Mutating a nanobody against an integration host factor-like domain

The target is the integration host factor-like helix-two turn-helix domain-containing protein from an Acidimicrobiales bacterium.

Target sequence: MQTSGEREAAYAHIAAVRSSWAGYKQRVIDGDLSYDEIFVIADEDPVLATMKLLPLIESIPEVGKVRSRRALEGCGIGEAVTVADVKGHDRAALRSALELGSE

Starting nanobody, numbered sequentially along the chain: DVQLQESGGGSVQAGGSLTLSCTASGLNVNDTALGWYRQAPGKERELIATILGSRVIYYKDSVQGRFIITRDNTGDNTKSTVTLQMNRLKPEDTAVYYCNTLDVDTYEQTWGQGTRVTVSS

The two are predicted to dock like this:
Amino acid sequence: MQTSGEREAAYAHIAAVRSSWAGYKQRVIDGDLSYDEIFVIADEDPVLATMKLLPLIESIPEVGKVRSRRALEGCGIGEAVTVADVKGHDRAALRSALELGSE
Amino acid sequence: DVQLQESGGGSVQAGGSLTLSCTASGLNVNDTALGWYRQAPGKERELIATILGSRVIYYKDSVQGRFIITRDNTGDNTKSTVTLQMNRLKPEDTAVYYCNTLDVDTYEQTWGQGTRVTVSS
């Protein structure tokens, strides 16, 4: 009776977080969320802050999986980092390594 | 293999406070939600709080405002310490409290051995 719904609360909470992550990824795929905007939004949305960075940057239309991994490696940034883990100088270095245009 | 080490617990009078601590090792901290469940005698285990990263937090309604979960990761991202500060304790908070890890991709869980908390009136 009780409790199975409450054990499911943890799963429901994480599922909602994962759903939000999928939504952000889709916005990047659609061109509706830029590299720079990811970091601005994460300051206000802790759920985006917890998302792994690699799925987001590899979804940028002009980037893709190979360039995103090479860029992370070249910057000494691990593939398991979250948006929150990447600060200041590393954001700029990664932007350059991804070969993103102005903006 | 994830290893959990729990500490804290004990007996207090109603209105008192206790702090539980749990150090999880052998994990990737960015893949893992950490939290606390409790099980009172004759009842099923229930989730009371979880934390993902430093700021994505869930609390069960009956503890919200009284319990505070925080998390500190080591610099090498292989260990995480989660702390539950329990304030304004009530006799109905009496239970065995279990530290828990939940992998956010696989939903695999690891459980601590349990820490008894007794709140007397």
């Amino acid at each position: 009776m009780q409790t199975s719904g409450e054990r499911e609360a943890a799963y429901a909470h994480i599922a909602a977080v994962r759903s939000s992550w999928a939504g952000y990824k889709q916005r990047v795929i659609d061109g509706d969320l830029s590299y720079d905007e990811i970091f601005v939004i994460a300051d206000e949305d802790p759920v985006l802050a917890t998302m792994k960075l690699l799925p987001l940057i590899e979804s940028i239309p002009e980037v893709g999986k190979v360039r995103s991994r090479r860029a992370l490696e070249g910057c000494g940034i691990g593939e398991a980092v979250t948006v929150a883990d990447v600060k200041g100088h590393d954001r700029a270095a990664l932007r350059s390594a991804l070969e993103l245009g102005s903006e | 293999d994830v290893q959990l080490q729990e500490s804290g617990g004990g007996s207090v009078q109603a209105g008192g406070s206790l702090t539980l601590s749990c150090t999880a090792s052998g994990l990737n901290v960015n893949d893992t939600a950490l939290g606390w469940y409790r099980q009172a005698p004759g009842k099923e285990r229930e989730l009371i709080a979880t934390i993902l990263g430093s700021r994505v937090i869930y609390y069960k309604d009956s503890v919200q405002g009284r319990f505070i979960i925080t998390r500190d990761n080591t610099g090498d991202n292989t260990k995480s310490t989660v702390t539950l500060q329990m304030n304004r304790l009530k006799p109905e908070d009496t239970a065995v409290y279990y530290c828990n890890t939940l992998d956010v991709d696989t939903y695999e869980q690891t459980w601590g051995q349990g820490t008894r908390v007794t709140v007397s009136s």

However plausible they look, all structures and binding effects here are computed, not measured.

True or false: a mutant with Val104→Asp and Asp105→Tyr is predicted to bind less tightly than the baseline, the starting nanobody. True, far less tightly, and no reliable complex emerges. Val104 rested on the target's Ile14 and Trp21, and Asp105 formed a salt bridge with its Arg18. The mutations probably put charge against a hydrophobic patch while breaking that ion pair.

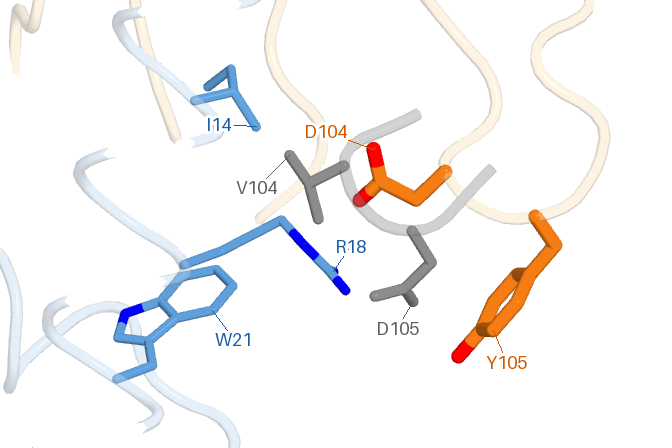
Val104→Asp and Asp105→Tyr overlaid on the earlier pose near Ile14, Arg18 and Trp21, with old side chains gray, new ones orange and target residues blue. These views use one predicted model apiece and draw its polar contacts as dashes; the discussion ignores those that don't recur across predictions.

Do Asp31→Tyr, Tyr58→Ser and Gln109→Tyr raise predicted affinity? No, it drops sharply, leaving the pose uncertain. Asp31 paired with the target's Lys52, Tyr58 lay against its His13, and Gln109 against its Tyr11. Losing a charge partner and a ring together may be too costly.

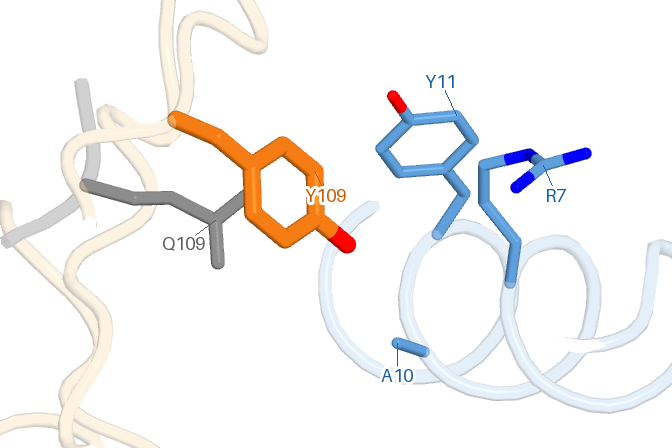
Gln109→Tyr beside the target's Arg7, Ala10 and Tyr11.

Would modelled binding be better or worse after Gly53→Ser, Arg55→Leu and Tyr107→Ile? Worse. Position 53 still only grazes the target's Thr50, and Leu55 inherits arginine's contact with its Pro46. But Ile107 keeps just the target's Tyr11 and Arg18, losing Ile14, and the binder's Asp105 loses its salt bridge. A ring may span this surface better.

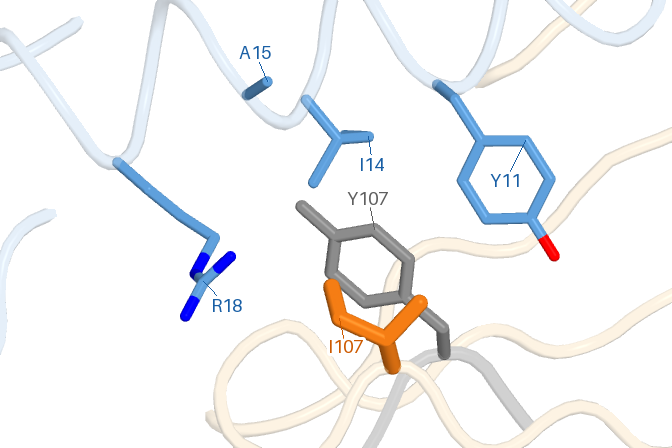
Tyr107→Ile among the target's Tyr11, Ile14 and Arg18.

True or false: Ser54→Asp with Tyr107→Phe weakens predicted binding. False; it tightens, and this mutant becomes the baseline. Position 54 makes no lasting contact either way, and Phe107 covers the target's Tyr11, Ile14 and Arg18 as tyrosine did. Shedding the hydroxyl may suit this largely nonpolar spot, but the contacts do not explain the gain.

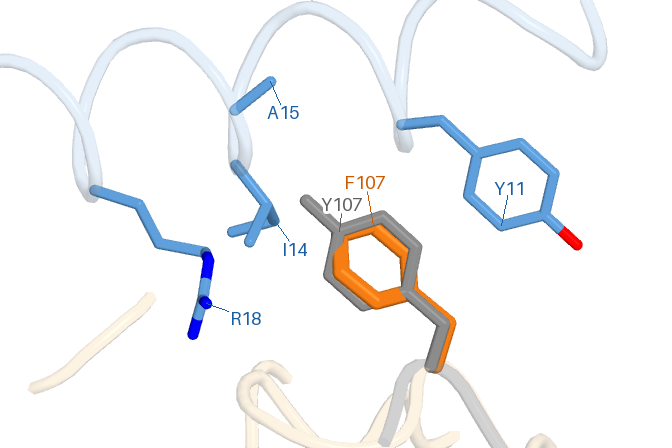
Tyr107→Phe against the target's Tyr11, Ile14 and Arg18.

Are Leu102→Ile and Asp105→Pro expected to add affinity? No, they reduce it greatly. Leu102 sat on the target's Tyr11 and Ile14, whereas isoleucine only skims Ile14. Proline cannot form the salt bridge to the target's Arg18, and the binder's Asn30 loses its hydrogen bond to the target's Asp85. New packing by the binder's Val104 and Phe107 apparently cannot compensate.

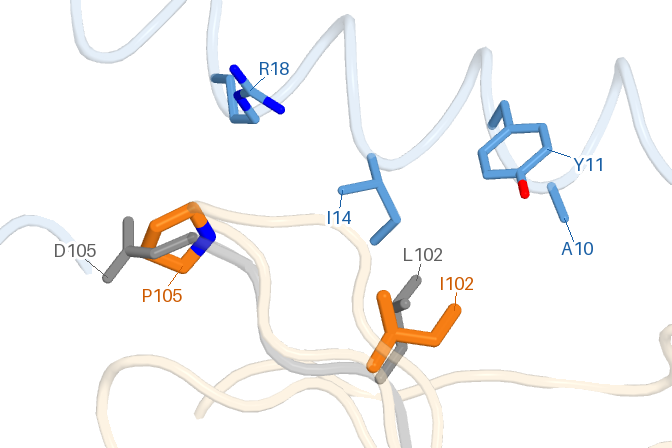
Leu102→Ile and Asp105→Pro near the target's Tyr11, Ile14 and Arg18.

Should the binder do better or worse with Asn28→Ile, Tyr58→Phe and Val104→Ile? Worse, by prediction. Position 28 remains peripheral, Ile104 reproduces valine's contacts, and Phe58 keeps the target's His13 but not its Ala9. The binder's Leu52 and Phe107 also lose the target's Thr50 and Ile14, respectively, perhaps because added bulk shifts the loops.

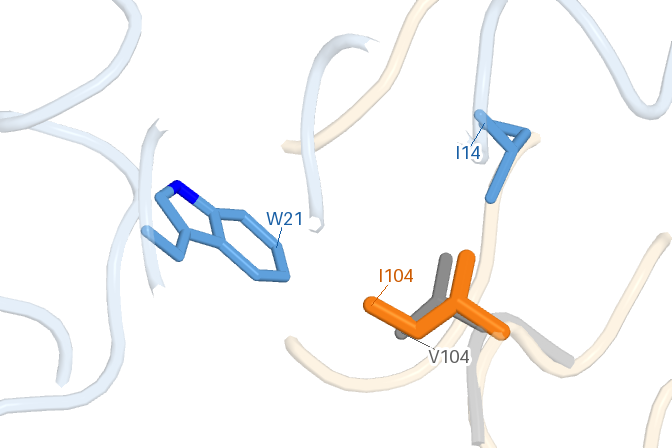
Val104→Ile beside the target's Ile14 and Trp21.

True or false: the Thr50→Leu, Glu108→Thr mutant is modelled as a weaker binder than the baseline. False; it is stronger, and both mutations carry forward. The binder's Thr50 hardly reached the target's His13, while leucine settles against Ala10, His13 and Ile14 on that helix. Position 108 has no steady contact before or after, so the longer, nonpolar Leu50 is the likelier contributor, though it is not tested alone.

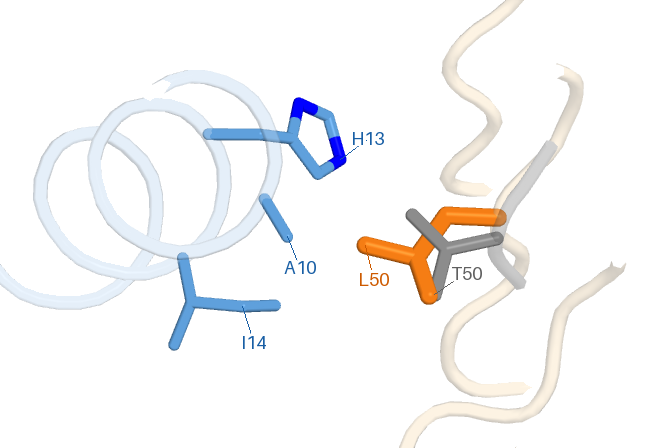
Thr50→Leu facing the target's Ala10, His13 and Ile14.

Do Asn30→Ser and Phe107→Tyr bring a predicted gain in affinity? No, a loss. Asn30 hydrogen-bonded to the target's Asp85 and Ala80 backbone and leaned on its Thr82; the shorter serine merely brushes that area. Tyr107 keeps the target's Tyr11 and Ile14 but releases Arg18. Either change could be responsible.

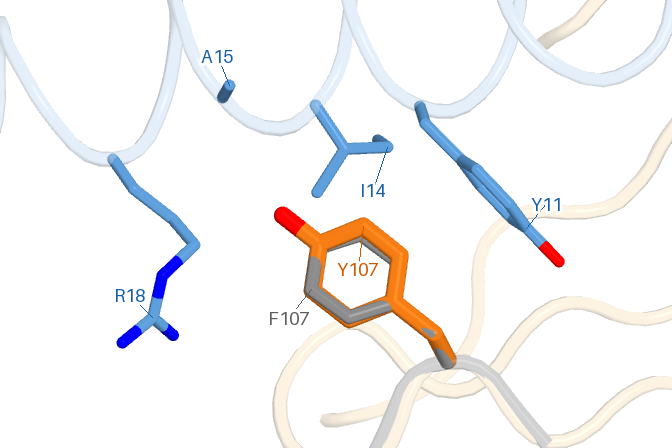
Phe107→Tyr beside the target's Tyr11, Ile14 and Arg18.

Is computed binding better or worse after Asn30→Glu and Phe107→Ser? Much worse, with no dependable pose. Glutamate would bring negative charge near the target's Asp85, where asparagine made a hydrogen bond. Serine is probably too small and polar to replace the ring over the target's Tyr11, Ile14 and Arg18.

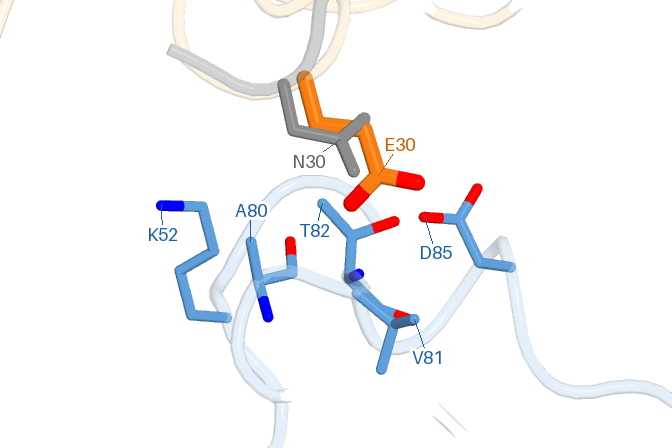
Asn30→Glu overlaid on the earlier pose near the target's Ala80, Thr82 and Asp85.

True or false: Leu52→Phe, Tyr58→Phe and Gln109→Met loosen predicted binding. False; it improves, making this the new baseline. Phe52 adds the target's Val17 to leucine's contacts with its Trp21 and Thr50, and Phe58 stays on its His13. Met109 packs against the target's Arg7 and Tyr11, where glutamine now made only glancing contact with Tyr11. The binder's Arg45 gains a salt bridge to the target's Glu6, although Asn30 loses its backbone hydrogen bond. Fuller hydrophobic coverage plausibly helps, but no single mutation can be credited.

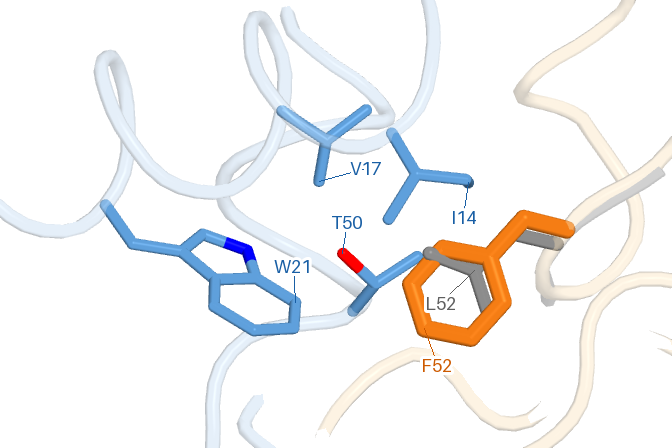
Leu52→Phe among the target's Val17, Trp21 and Thr50.

Would Phe52→Ala with Arg55→His be expected to increase affinity? No, it falls steeply, and no convincing complex forms. Alanine likely leaves a gap by the target's Val17, Trp21 and Thr50. Histidine may be too short to reach the target's Ala42 backbone, which Arg55 hydrogen-bonded while resting on its Pro46.

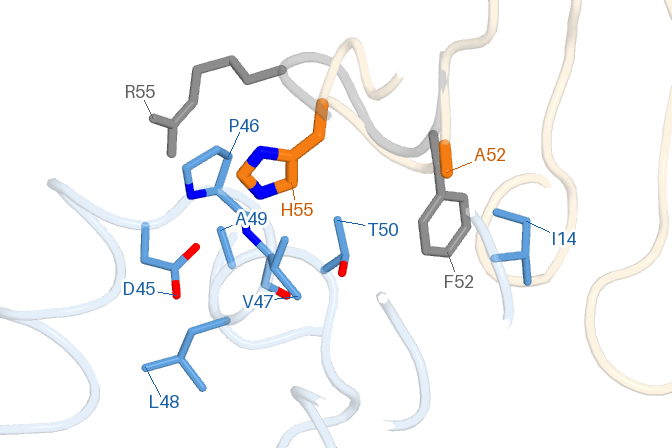
Phe52→Ala and Arg55→His overlaid on the earlier pose near the target's Pro46, Val47 and Thr50.

Would the model show better or worse binding after Ala33→Tyr and Phe58→Tyr? Far worse. Tyr33 keeps alanine's contact with the target's Ile14 and adds packing and a hydrogen bond to its His13. Yet position 58 nearly leaves His13, and the binder's Leu50 and Phe107 lose the target's Ile14 and Arg18, respectively. The large ring at 33 seems to crowd its neighbors.

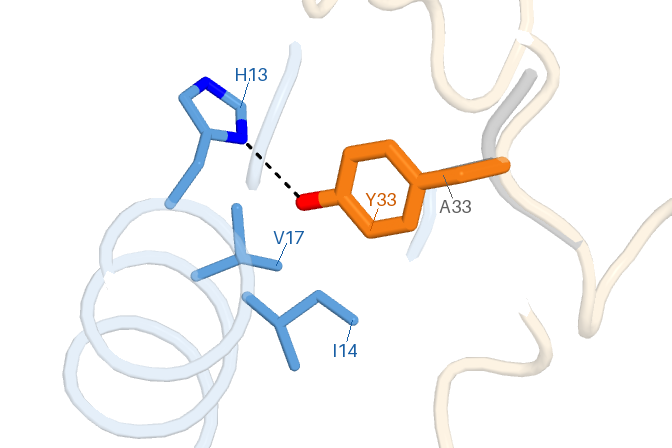
Ala33→Tyr beside the target's His13, Ile14 and Val17.

True or false: the Val56→Leu, Val104→Ile mutant is predicted to bind less tightly than the baseline. True. Leu56 extends from the target's Pro46 and Val47 to its Val17 and Thr50, and Ile104 adds its Trp21. However, the binder's Phe52 loses the target's Val17 and Leu50 loses its Ile14, suggesting that the larger residues displace useful packing.

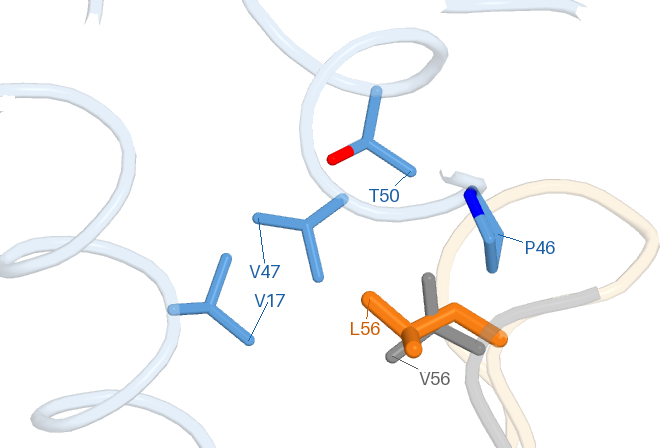
Val56→Leu among the target's Val17, Pro46, Val47 and Thr50.

Do Phe58→Val and Phe107→Trp improve computed affinity? No, it is roughly unchanged, and the baseline stays. Val58 still meets the target's His13, while Trp107 adds its Ala15 to the Tyr11, Ile14 and Arg18 contacts. Both mutations may be tolerated, or their effects may cancel.

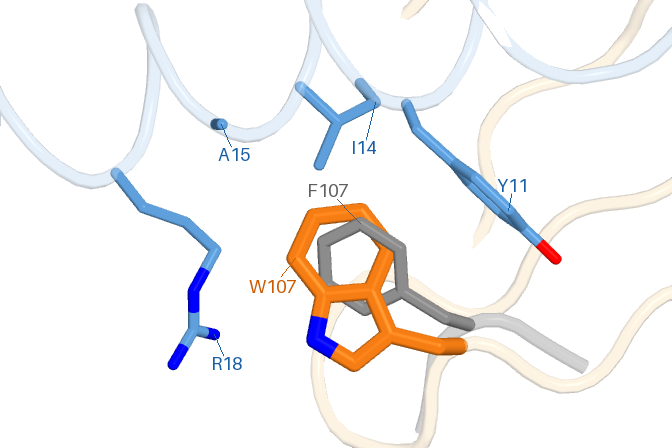
Phe107→Trp against the target's Tyr11, Ile14, Ala15 and Arg18.

Is binding expected to be better or worse with Asn30→Ala, Gly53→Ser and Val104→Pro? Far worse, without a trustworthy pose. Asn30 touched the target's Thr82, and Gly53 scarcely met its Thr50. Val104 packed against the target's Ile14 and made a backbone hydrogen bond to its Arg18, an arrangement that rigid proline could distort.

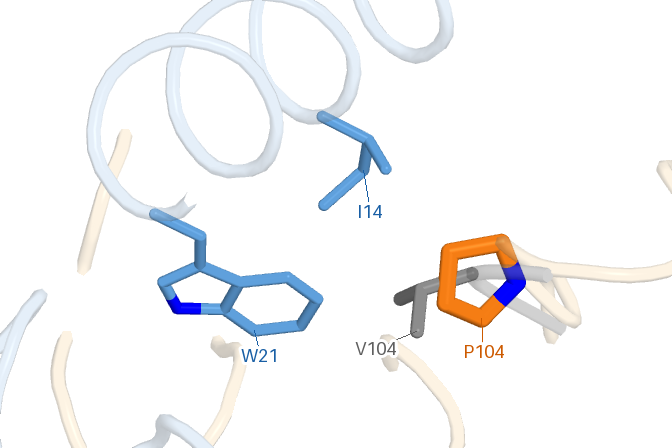
Val104→Pro overlaid on the earlier pose near the target's Ile14 and Trp21.

True or false: Leu50→Val with Phe58→Leu lowers predicted affinity. True, by a wide margin. The shorter Val50 retains the target's His13 but gives up its Ala10 and Ile14, and Leu58 no longer holds His13. The binder's Arg55 also loses its hydrogen bond. The helix probably ends up too thinly covered.

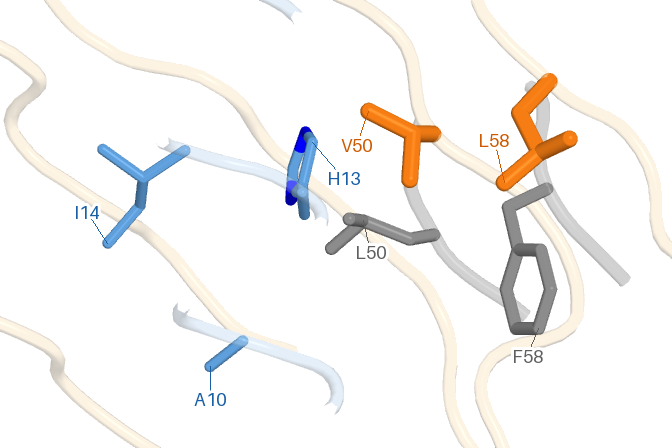
Leu50→Val and Phe58→Leu near the target's Ala10, His13 and Ile14.

Are Leu50→Ile and Phe52→Ser gain-of-affinity mutations in the model? No, affinity falls heavily and the pose becomes unreliable. Isoleucine branches nearer the backbone and may fit the target's Ala10, His13 and Ile14 less well. Serine removes the ring that covered its Val17 and Trp21.

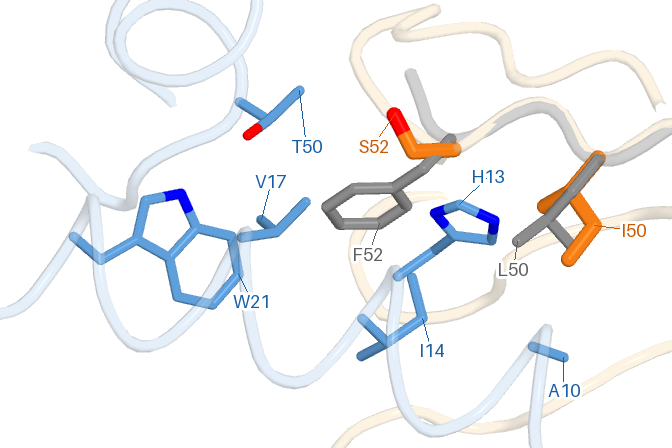
Leu50→Ile and Phe52→Ser overlaid on the earlier pose near the target's His13, Ile14, Val17 and Trp21.

Would predicted binding be better or worse after Phe52→Val and Phe107→Ala? Much worse. Val52 trades the target's Val17, Trp21 and Thr50 for its Ile14, and Ala107 keeps only its Tyr11. The binder's Leu50 loses contacts too, and scattered gains elsewhere apparently cannot replace two rings.

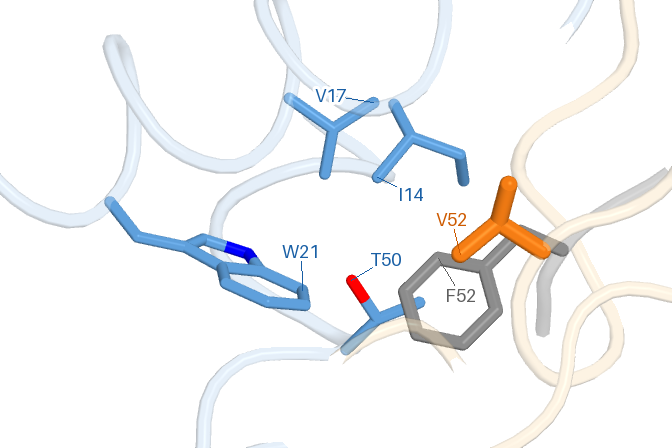
Phe52→Val near the target's Ile14, Val17, Trp21 and Thr50.

The best design combines Thr50→Leu, Leu52→Phe, Ser54→Asp, Tyr58→Phe, Tyr107→Phe, Glu108→Thr and Gln109→Met. It has a confidently modelled interface and is predicted to bind far better than the starting nanobody.

Its sequence: DVQLQESGGGSVQAGGSLTLSCTASGLNVNDTALGWYRQAPGKERELIALIFGDRVIFYKDSVQGRFIITRDNTGDNTKSTVTLQMNRLKPEDTAVYYCNTLDVDTFTMTWGQGTRVTVSS

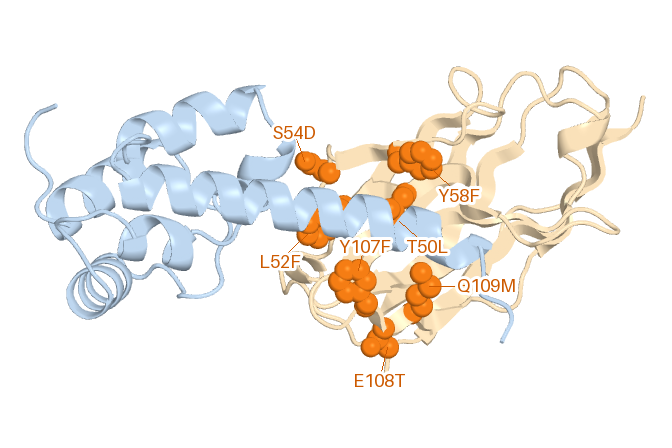
The final complex, with the target pale blue, the binder pale orange and side chains that differ from the start as orange spheres.

The predictions favor close hydrophobic cover of the target's helix around Tyr11, His13, Ile14, Val17 and Trp21. On the binder, that means leucine at 50 and 102, aromatic rings at 52 and 107, methionine at 109 and a nonpolar contact at 58. Compact residues look preferable at Ala33, Val56 and Val104, where extra bulk accompanies lost packing nearby.

Around this core, they favor keeping the binder's Asp105, Asp31 and Arg45 paired with the target's Arg18, Lys52 and Glu6, respectively, along with Asn30 and Arg55. Although every mutation is judged in combination, the results argue against shrinking 50, 52 or 107, placing charge at 104, putting proline at 104 or 105, and adding contacts at the expense of existing ones.